# Side-chain recognition of a NAC transcription factor by a minibinder

The target is a NAC transcription factor from *Jatropha curcas*, possibly a single domain of it.

Target sequence: MAGEVGYRFCPNDEELVNHFLKLKMLGHDDQVSRIPEIDVLTVEPWDIPSMMPNNSNDGVWYFFCRRNHNGQRLHRTTNVGFWKTIGKTLKIKDIATKQILVFYQNGANGRVRTNWIMHEYNPTFDFPVQSDYVLCKLRQMPEDNNL

Starting binder: DLLDKYEFYLATLTAGPKIEDRFAVYNKKTKKVSILDDDGKILEYDKSEVKSGIIEDDKGNKFRVKLFKFDEDESKTALESISSAEYKEYFGLN

In silico complex, binder last:
């Protein structure tokens, strides 16, 4: 592939919240169209990559998900598993919180922890919004083989 | 920069049907792995103990351990989550 040059889409936490999530919640979908909307409840983590308009495959996938009534934290049950939070909820300035979740798959002998990880950005904006969304960053963690 | 000194991991500890996920910090200078729980308890292990895949807590319980390495963004998040007063003292943070 001679002469290919690309810039990867790698926004930081502030850019994700203060630009993408904020504009999405204000109804400016056309300004954030590079981040698709997906219904997390109906999708397994390993199926999400195939749903993305992927111009480069860097192993990170971004999407919006609607929040349910009452703004429930992401305890999403799927057909074969569920997401569970790890660690503390972190604040991103005064405009959002961030949680890290890992995916467990139901198995014959109980739950099995997968290497799927999700960062969930929940807005805490103190002004009227047209739509209520969370922003998700999905990644598959490599197993440690160098420790 | 603390990322020069430390590598951050998600530690999965398994004992039969019980599975726990905790933050783990590898000190590149001392070659020690610290596994952190939600209550602020810190258990320190040699790198070789963790590589063996089995560790023992301070009550004698044995766990199979597997580490998953955080990327740079996740490492900054993990670092912020361990910035409580007791963790700051343990890691020598200001």
């Amino acid at each position: 592939m001679a002469g290919e040059v690309g810039y990867r889409f790698c926004p930081n936490d502030e850019e994700l919240v203060n630009h993408f999530l904020k504009l999405k919640m204000l109804g400016h979908d056309d300004q954030v169209s590079r981040i698709p909307e997906i219904d997390v409840l109906t999708v397994e983590p390993w199926d999400i990559p195939s749903m993305m308009p992927n111009n480069s495959n860097d192993g990170v996938w971004y999407f919006f998900c609607r929040r349910n009534h009452n703004g429930q934290r992401l305890h999403r049950t799927t057909n074969v598993g569920f997401w569970k939070t790890i660690g503390k909820t972190l604040k991103i300035k005064d405009i959002a919180t961030k949680q890290i979740l890992v995916f467990y798959q139901n198995g014959a002998n109980g739950r099995v922890r997968t290497n799927w990880i999700m960062h969930e950005y929940n807005p805490t904006f103190d002004f009227p919004v047209q739509s209520d969304y969370v922003l998700c960053k999905l990644r598959q963690m490599p197993e440690d083989n160098n420790l | 920069d603390l990322l020069d000194k430390y590598e951050f991991y998600l530690a999965t500890l398994t004992a039969g049907p019980k599975i726990e996920d905790r933050f783990a910090v590898y000190n590149k200078k001392t070659k020690k792995v610290s596994i952190l729980d939600d209550d602020g308890k810190i258990l320190e292990y040699d790198k070789s103990e963790v590589k063996s895949g089995i560790i023992e807590d301070d009550k004698g319980n044995k766990f199979r351990v597997k580490l998953f390495k955080f990327d740079e963004d996740e490492s900054k998040t993990a670092l912020e989550s361990i910035s409580s007063a007791e963790y700051k003292e343990y890691f020598g943070l200001n």

The site combines a strand surface bearing Leu90, Ile100, Arg113, Ile117, Arg139 and Met141 with a tail ending at Leu147. All structures and binding effects here are computed, not measured. Every swap is made in the 94-residue binder, on the best design so far, and is judged against that design.

## 1. Asp71Glu

Asp71, in a binder loop, forms a salt bridge with target Arg139. With Asp71Glu present, the binder's hold is predicted to loosen. Glutamate still touches Arg139 but loses the bridge, suggesting that the right charge also needs the right reach.

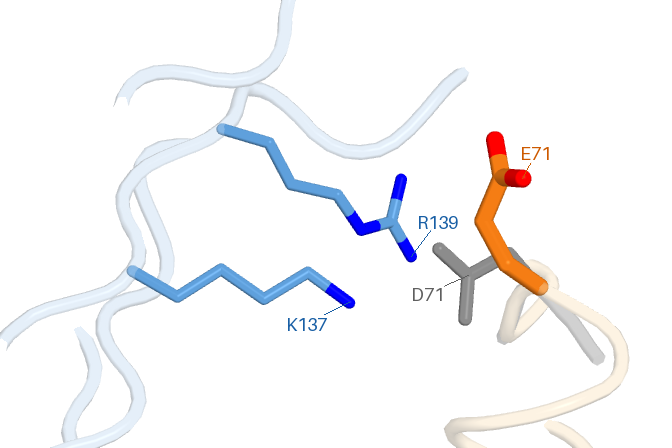
Asp71Glu near Lys137 and Arg139, with the old side chain gray, the new one orange and target residues blue. These views use one predicted model apiece and draw its polar contacts as dashes; a bond that most other predictions lack is treated as absent in the text.

## 2. Glu74Ser

Glu74, on the binder's second helix, lies against target Ile117, hydrogen-bonds to His119 and pairs with Arg139. For Glu74Ser, we would expect weaker binding. Serine only grazes target His119 and Met141, and is probably too short, as well as uncharged, to replace these interactions.

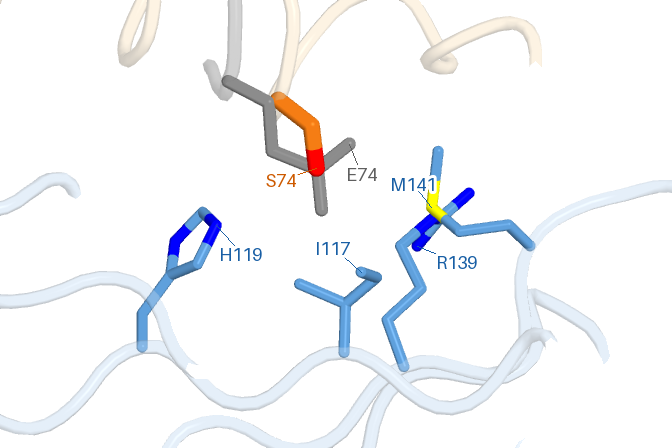
Glu74Ser with target Ile117, His119, Arg139 and Met141.

## 3. Lys66His + Asp73Val

Binder Lys66 pairs with target Glu143, while binder Asp73 bridges to target Lys98 and Lys137 near the like-charged Asp13. Calculations indicate that these swaps strongly disfavor complex formation. No reliable pose emerges. Lost charge pairing may outweigh any relief of repulsion, but neither swap is isolated.

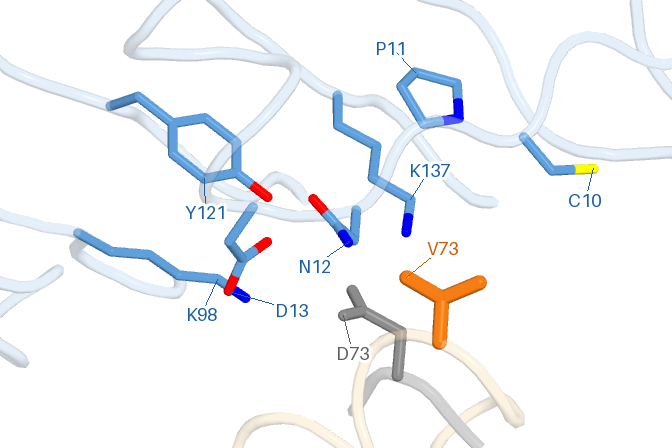
Asp73Val near target Asp13, Lys98 and Lys137.

## 4. Asp71Ser + Glu74Tyr

Both original carboxylates pair with target Arg139, and Glu74 also meets Ile117 and His119. The modelled interaction loses much of its strength. The binder cannot be placed with confidence, plausibly because Arg139 loses both acidic partners, although tyrosine's bulk could also contribute.

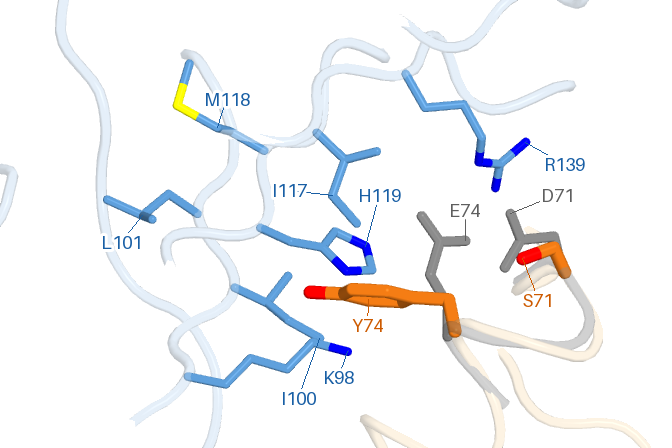
Asp71Ser + Glu74Tyr, laid onto the earlier pose, near target Ile117, His119 and Arg139.

## 5. Ile19Val

Ile19, on the binder's second strand, rests against target Tyr104. With Ile19Val, predicted affinity is roughly maintained. Valine keeps this contact, so the extra carbon appears dispensable. The variant is not carried forward.

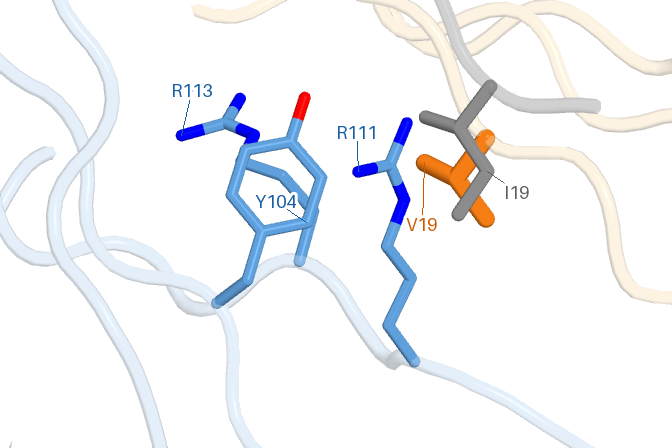
Ile19Val with target Tyr104, Arg111 and Arg113.

## 6. Tyr9Glu + Leu67Ala

Binder Tyr9 touches target Asp144 and Leu147. Binder Leu67 also touches Leu147 and forms a backbone hydrogen bond with Asp144. With both swaps present, the hold is predicted to loosen sharply. No dependable pose results. Reduced nonpolar cover for Leu147 and a new acid near Asp144 are both possible causes.

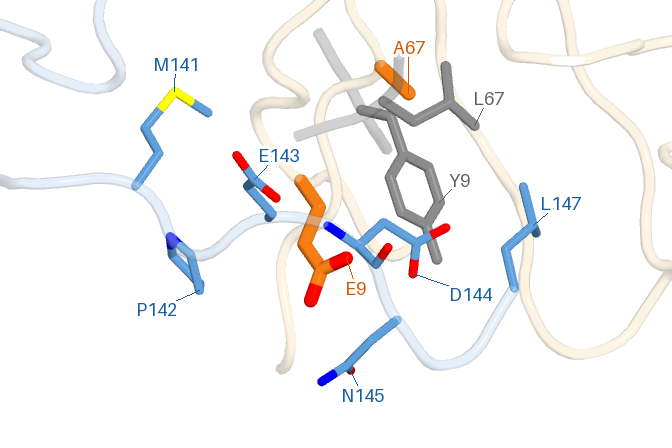
Tyr9Glu + Leu67Ala, laid onto the earlier pose, beside target Asp144 and Leu147.

## 7. Phe70Tyr

Phe70, in a binder loop, sits against target Ile117 and Met141. For Phe70Tyr, we would expect stronger binding. Tyrosine keeps both contacts and adds a hydrogen bond to target Arg113, so its hydroxyl seems to suit the polar edge of this nonpolar patch. Farther away, binder residues 50, 65 and 67 gain hydrogen bonds involving backbone atoms with target Asn145. The swap is carried forward.

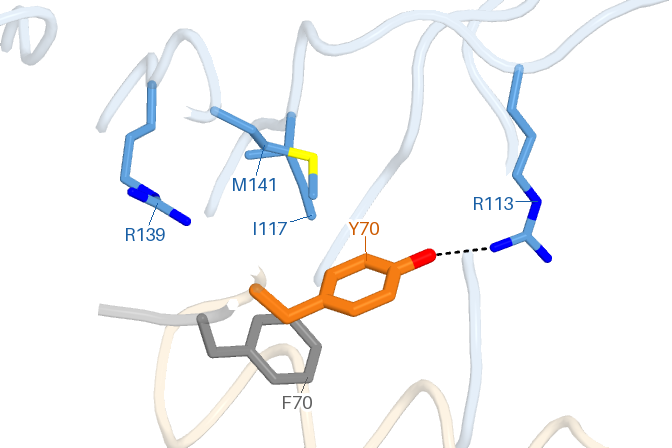
Phe70Tyr with target Arg113, Ile117 and Met141.

## 8. Leu67Ala

Leu67, on the binder's sixth strand, touches target Leu147 and now makes backbone hydrogen bonds with Asp144 and Asn145. Calculations indicate that Leu67Ala alone strongly disfavors the complex. Alanine still reaches Leu147, but those bonds vanish, as do the links from binder Val50 and Val65 to Asn145. Leucine probably seats the tail so that these bonds can form.

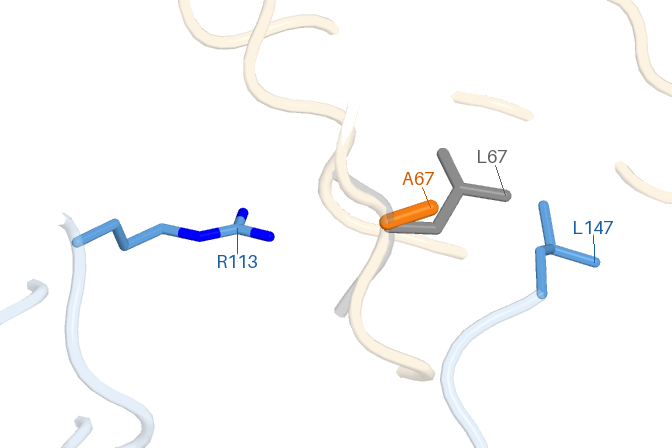
Leu67Ala near target Arg113 and Leu147, with the old binder laid onto the new pose.

## 9. Leu10Ile + Leu67Phe

Binder Leu10 lies against target Arg113, and binder Leu67 engages Asp144, Asn145 and Leu147 in the tail. The computed interaction becomes much weaker. The pose shifts: Ile10 meets target Ile86 and Met141, while Phe67 retains only the Leu147 contact. The ring may fit the tail poorly, though Leu10Ile could share responsibility.

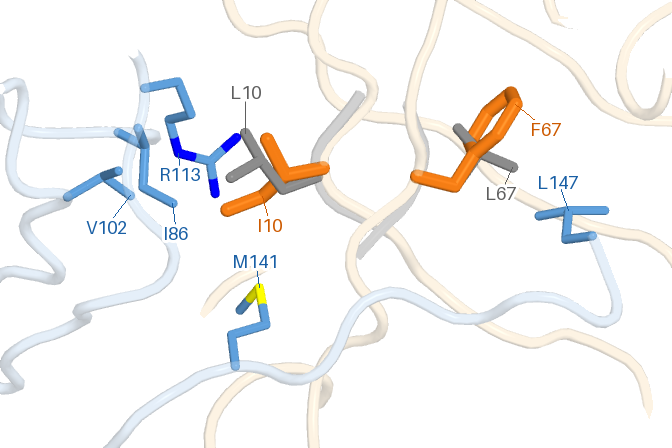
Leu10Ile + Leu67Phe near target Ile86, Arg113, Met141 and Leu147, with the old binder laid onto the new pose.

## 10. Lys47Thr

Lys47, on the binder's first helix, lies along target Leu147 and hydrogen-bonds to its backbone. With Lys47Thr, predicted affinity falls steeply. Threonine keeps the contact but not the bond, and binder Val50 loses its link to Asn145. Lysine's long, positively charged arm likely helps secure the tail's end.

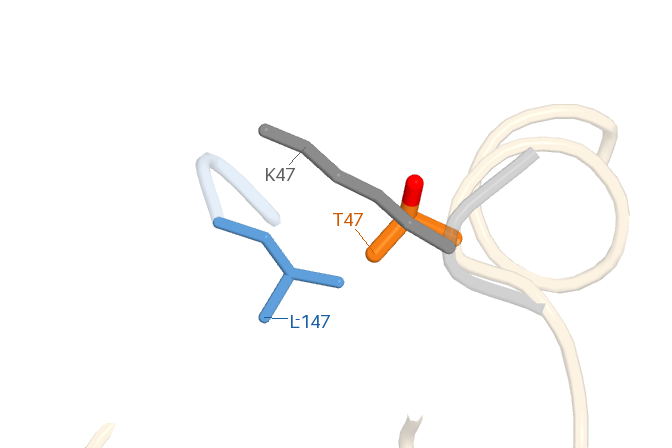
Lys47Thr beside target Leu147, with the old binder laid onto the new pose.

## 11. Asp71Leu

Binder Asp71 is a salt-bridge partner of target Arg139. With Asp71Leu present, the hold is expected to loosen greatly. The model finds no convincing pose. Leucine offers arginine no countercharge, which fits the earlier inference that this position needs a well-placed carboxylate.

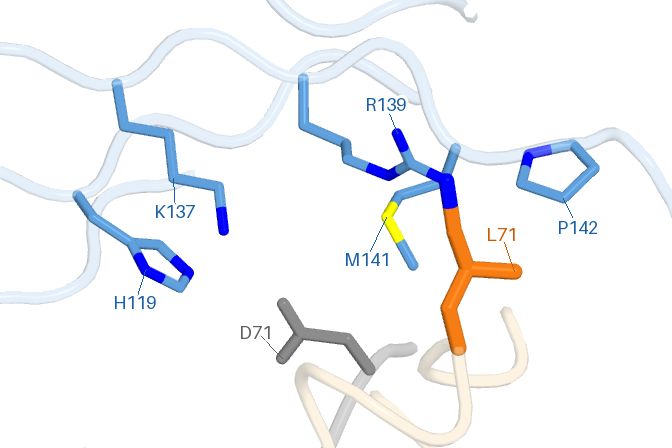
Asp71Leu near target Lys137, Arg139 and Met141.

## 12. Thr77Gln

Thr77, on the binder's second helix, touches target Ile86, Leu90 and Ile100. For Thr77Gln, we would expect tighter binding. Glutamine preserves these contacts and adds hydrogen bonds to the backbone of target Gly87 and Lys88. Its longer side chain apparently spans the nonpolar patch while offering an amide to the adjoining loop. This swap is kept.

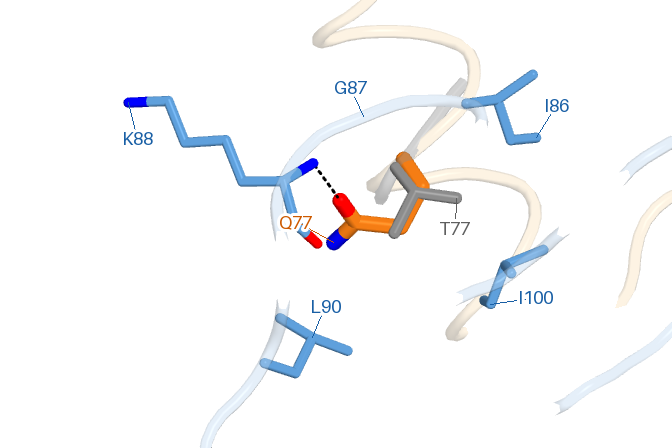
Thr77Gln with target Ile86, Gly87, Lys88, Leu90 and Ile100.

## 13. Ile19Val + Lys76Glu

Binder Ile19 now rests on target Val112, while binder Lys76 has no persistent target contact. Calculations indicate that the pair favors complex formation. Val19 keeps its partner, binder Asp21 also reaches Val112, and Glu76 makes no lasting contact. These small changes do not clearly explain the gain. Ile19Val was neutral in an earlier design, but neither swap is isolated in this one. Both are carried forward.

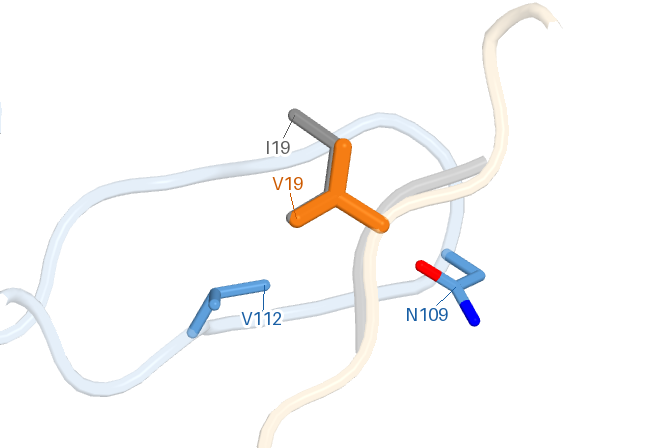
Ile19Val with target Asn109 and Val112.

## 14. Leu67Phe + Phe68Leu

Binder Leu67 holds the target's tail, and its neighbor Phe68 lies against target Asn115, Met141 and Glu143. The modelled interaction weakens greatly. The pose moves, Phe67 again lacks the backbone bonds to the tail, and Leu68 exchanges Glu143 for Ile117. Binder Asp21 also leaves target Val112 and Arg113. The repeated pattern casts suspicion on Phe67, although it is never tested alone.

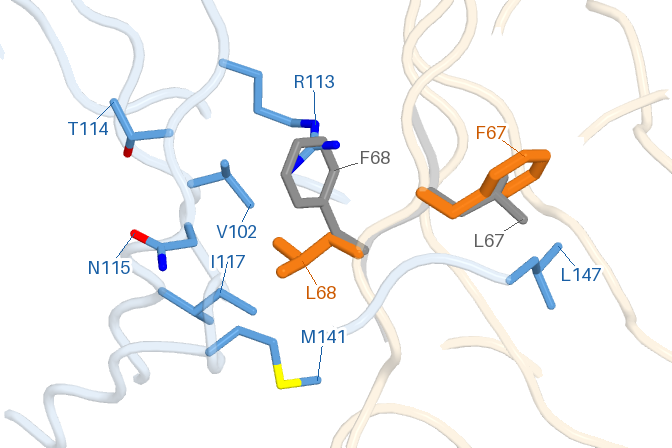
Leu67Phe + Phe68Leu near target Asn115, Ile117, Met141 and Leu147, with the old binder laid onto the new pose.

## 15. Glu80Tyr

Glu80, on the binder's second helix, touches target Gly87 and forms a salt bridge with Lys88. With Glu80Tyr, predicted affinity is about the same. Tyrosine touches both residues without the bridge, so either its ring compensates or the charge pair contributes little. Glu80 is retained.

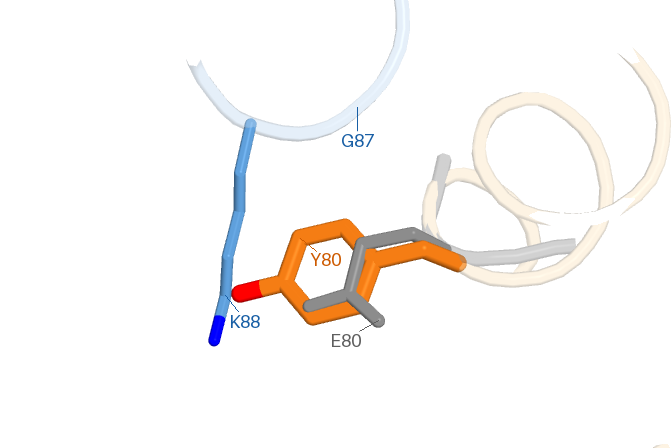
Glu80Tyr with target Gly87 and Lys88.

## 16. Lys47Asp

Binder Lys47 contacts target Leu147 and hydrogen-bonds to its backbone. With Lys47Asp present, the hold is predicted to loosen markedly. Aspartate scarcely reaches Leu147, and binder Val50 again loses its bond to Asn145. Like threonine, it is probably too short, and its carboxylate cannot donate a hydrogen bond.

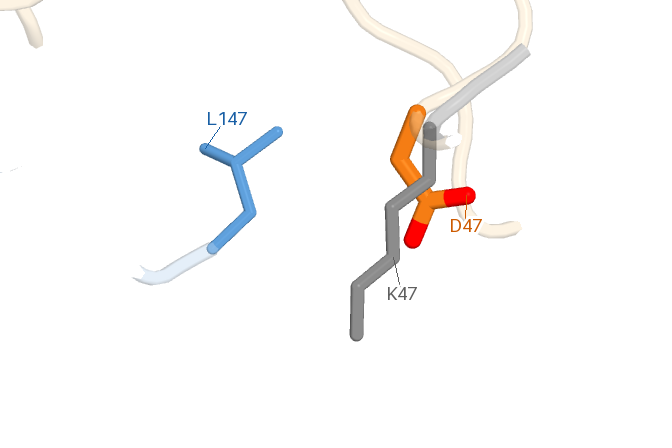
Lys47Asp beside target Leu147, with the old binder laid onto the new pose.

## What the target asks of a binder

The best design overall is variant 13, combining Ile19Val + Phe70Tyr + Lys76Glu + Thr77Gln. Its interface is confidently modelled, and its predicted binding is far stronger than the starting design's.

Final binder: DLLDKYEFYLATLTAGPKVEDRFAVYNKKTKKVSILDDDGKILEYDKSEVKSGIIEDDKGNKFRVKLFKYDEDESEQALESISSAEYKEYFGLN

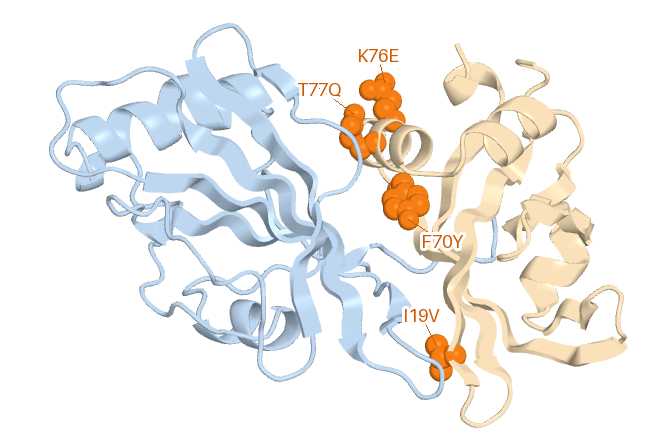
The final complex, with the target pale blue, the binder pale orange and side chains that differ from the start as orange spheres.

Around target Arg139, the predictions favor two binder carboxylates: a short aspartate at 71 and a longer glutamate at 74, which also reaches His119. At the target's tail, they favor Leu67 and Lys47, which seem to position it for hydrogen bonding. Because Leu147 ends the modelled chain, that grip may differ if the natural protein continues further.

The single swaps that improve predicted binding both preserve nonpolar contacts while adding hydrogen bonds: Tyr70 over target Ile117 and Met141, reaching Arg113, and Gln77 over target Leu90 and Ile100, reaching the nearby loop. Binder position 19 tolerates isoleucine or valine, and 80 tolerates glutamate or tyrosine.

The predictions argue against removing either acid facing Arg139, lengthening Asp71, replacing Lys47 with a short side chain or shrinking Leu67. Phenylalanine at 67 and changes to binder Tyr9, Leu10, Lys66, Phe68 or Asp73 also warrant caution, though that evidence comes only from paired swaps.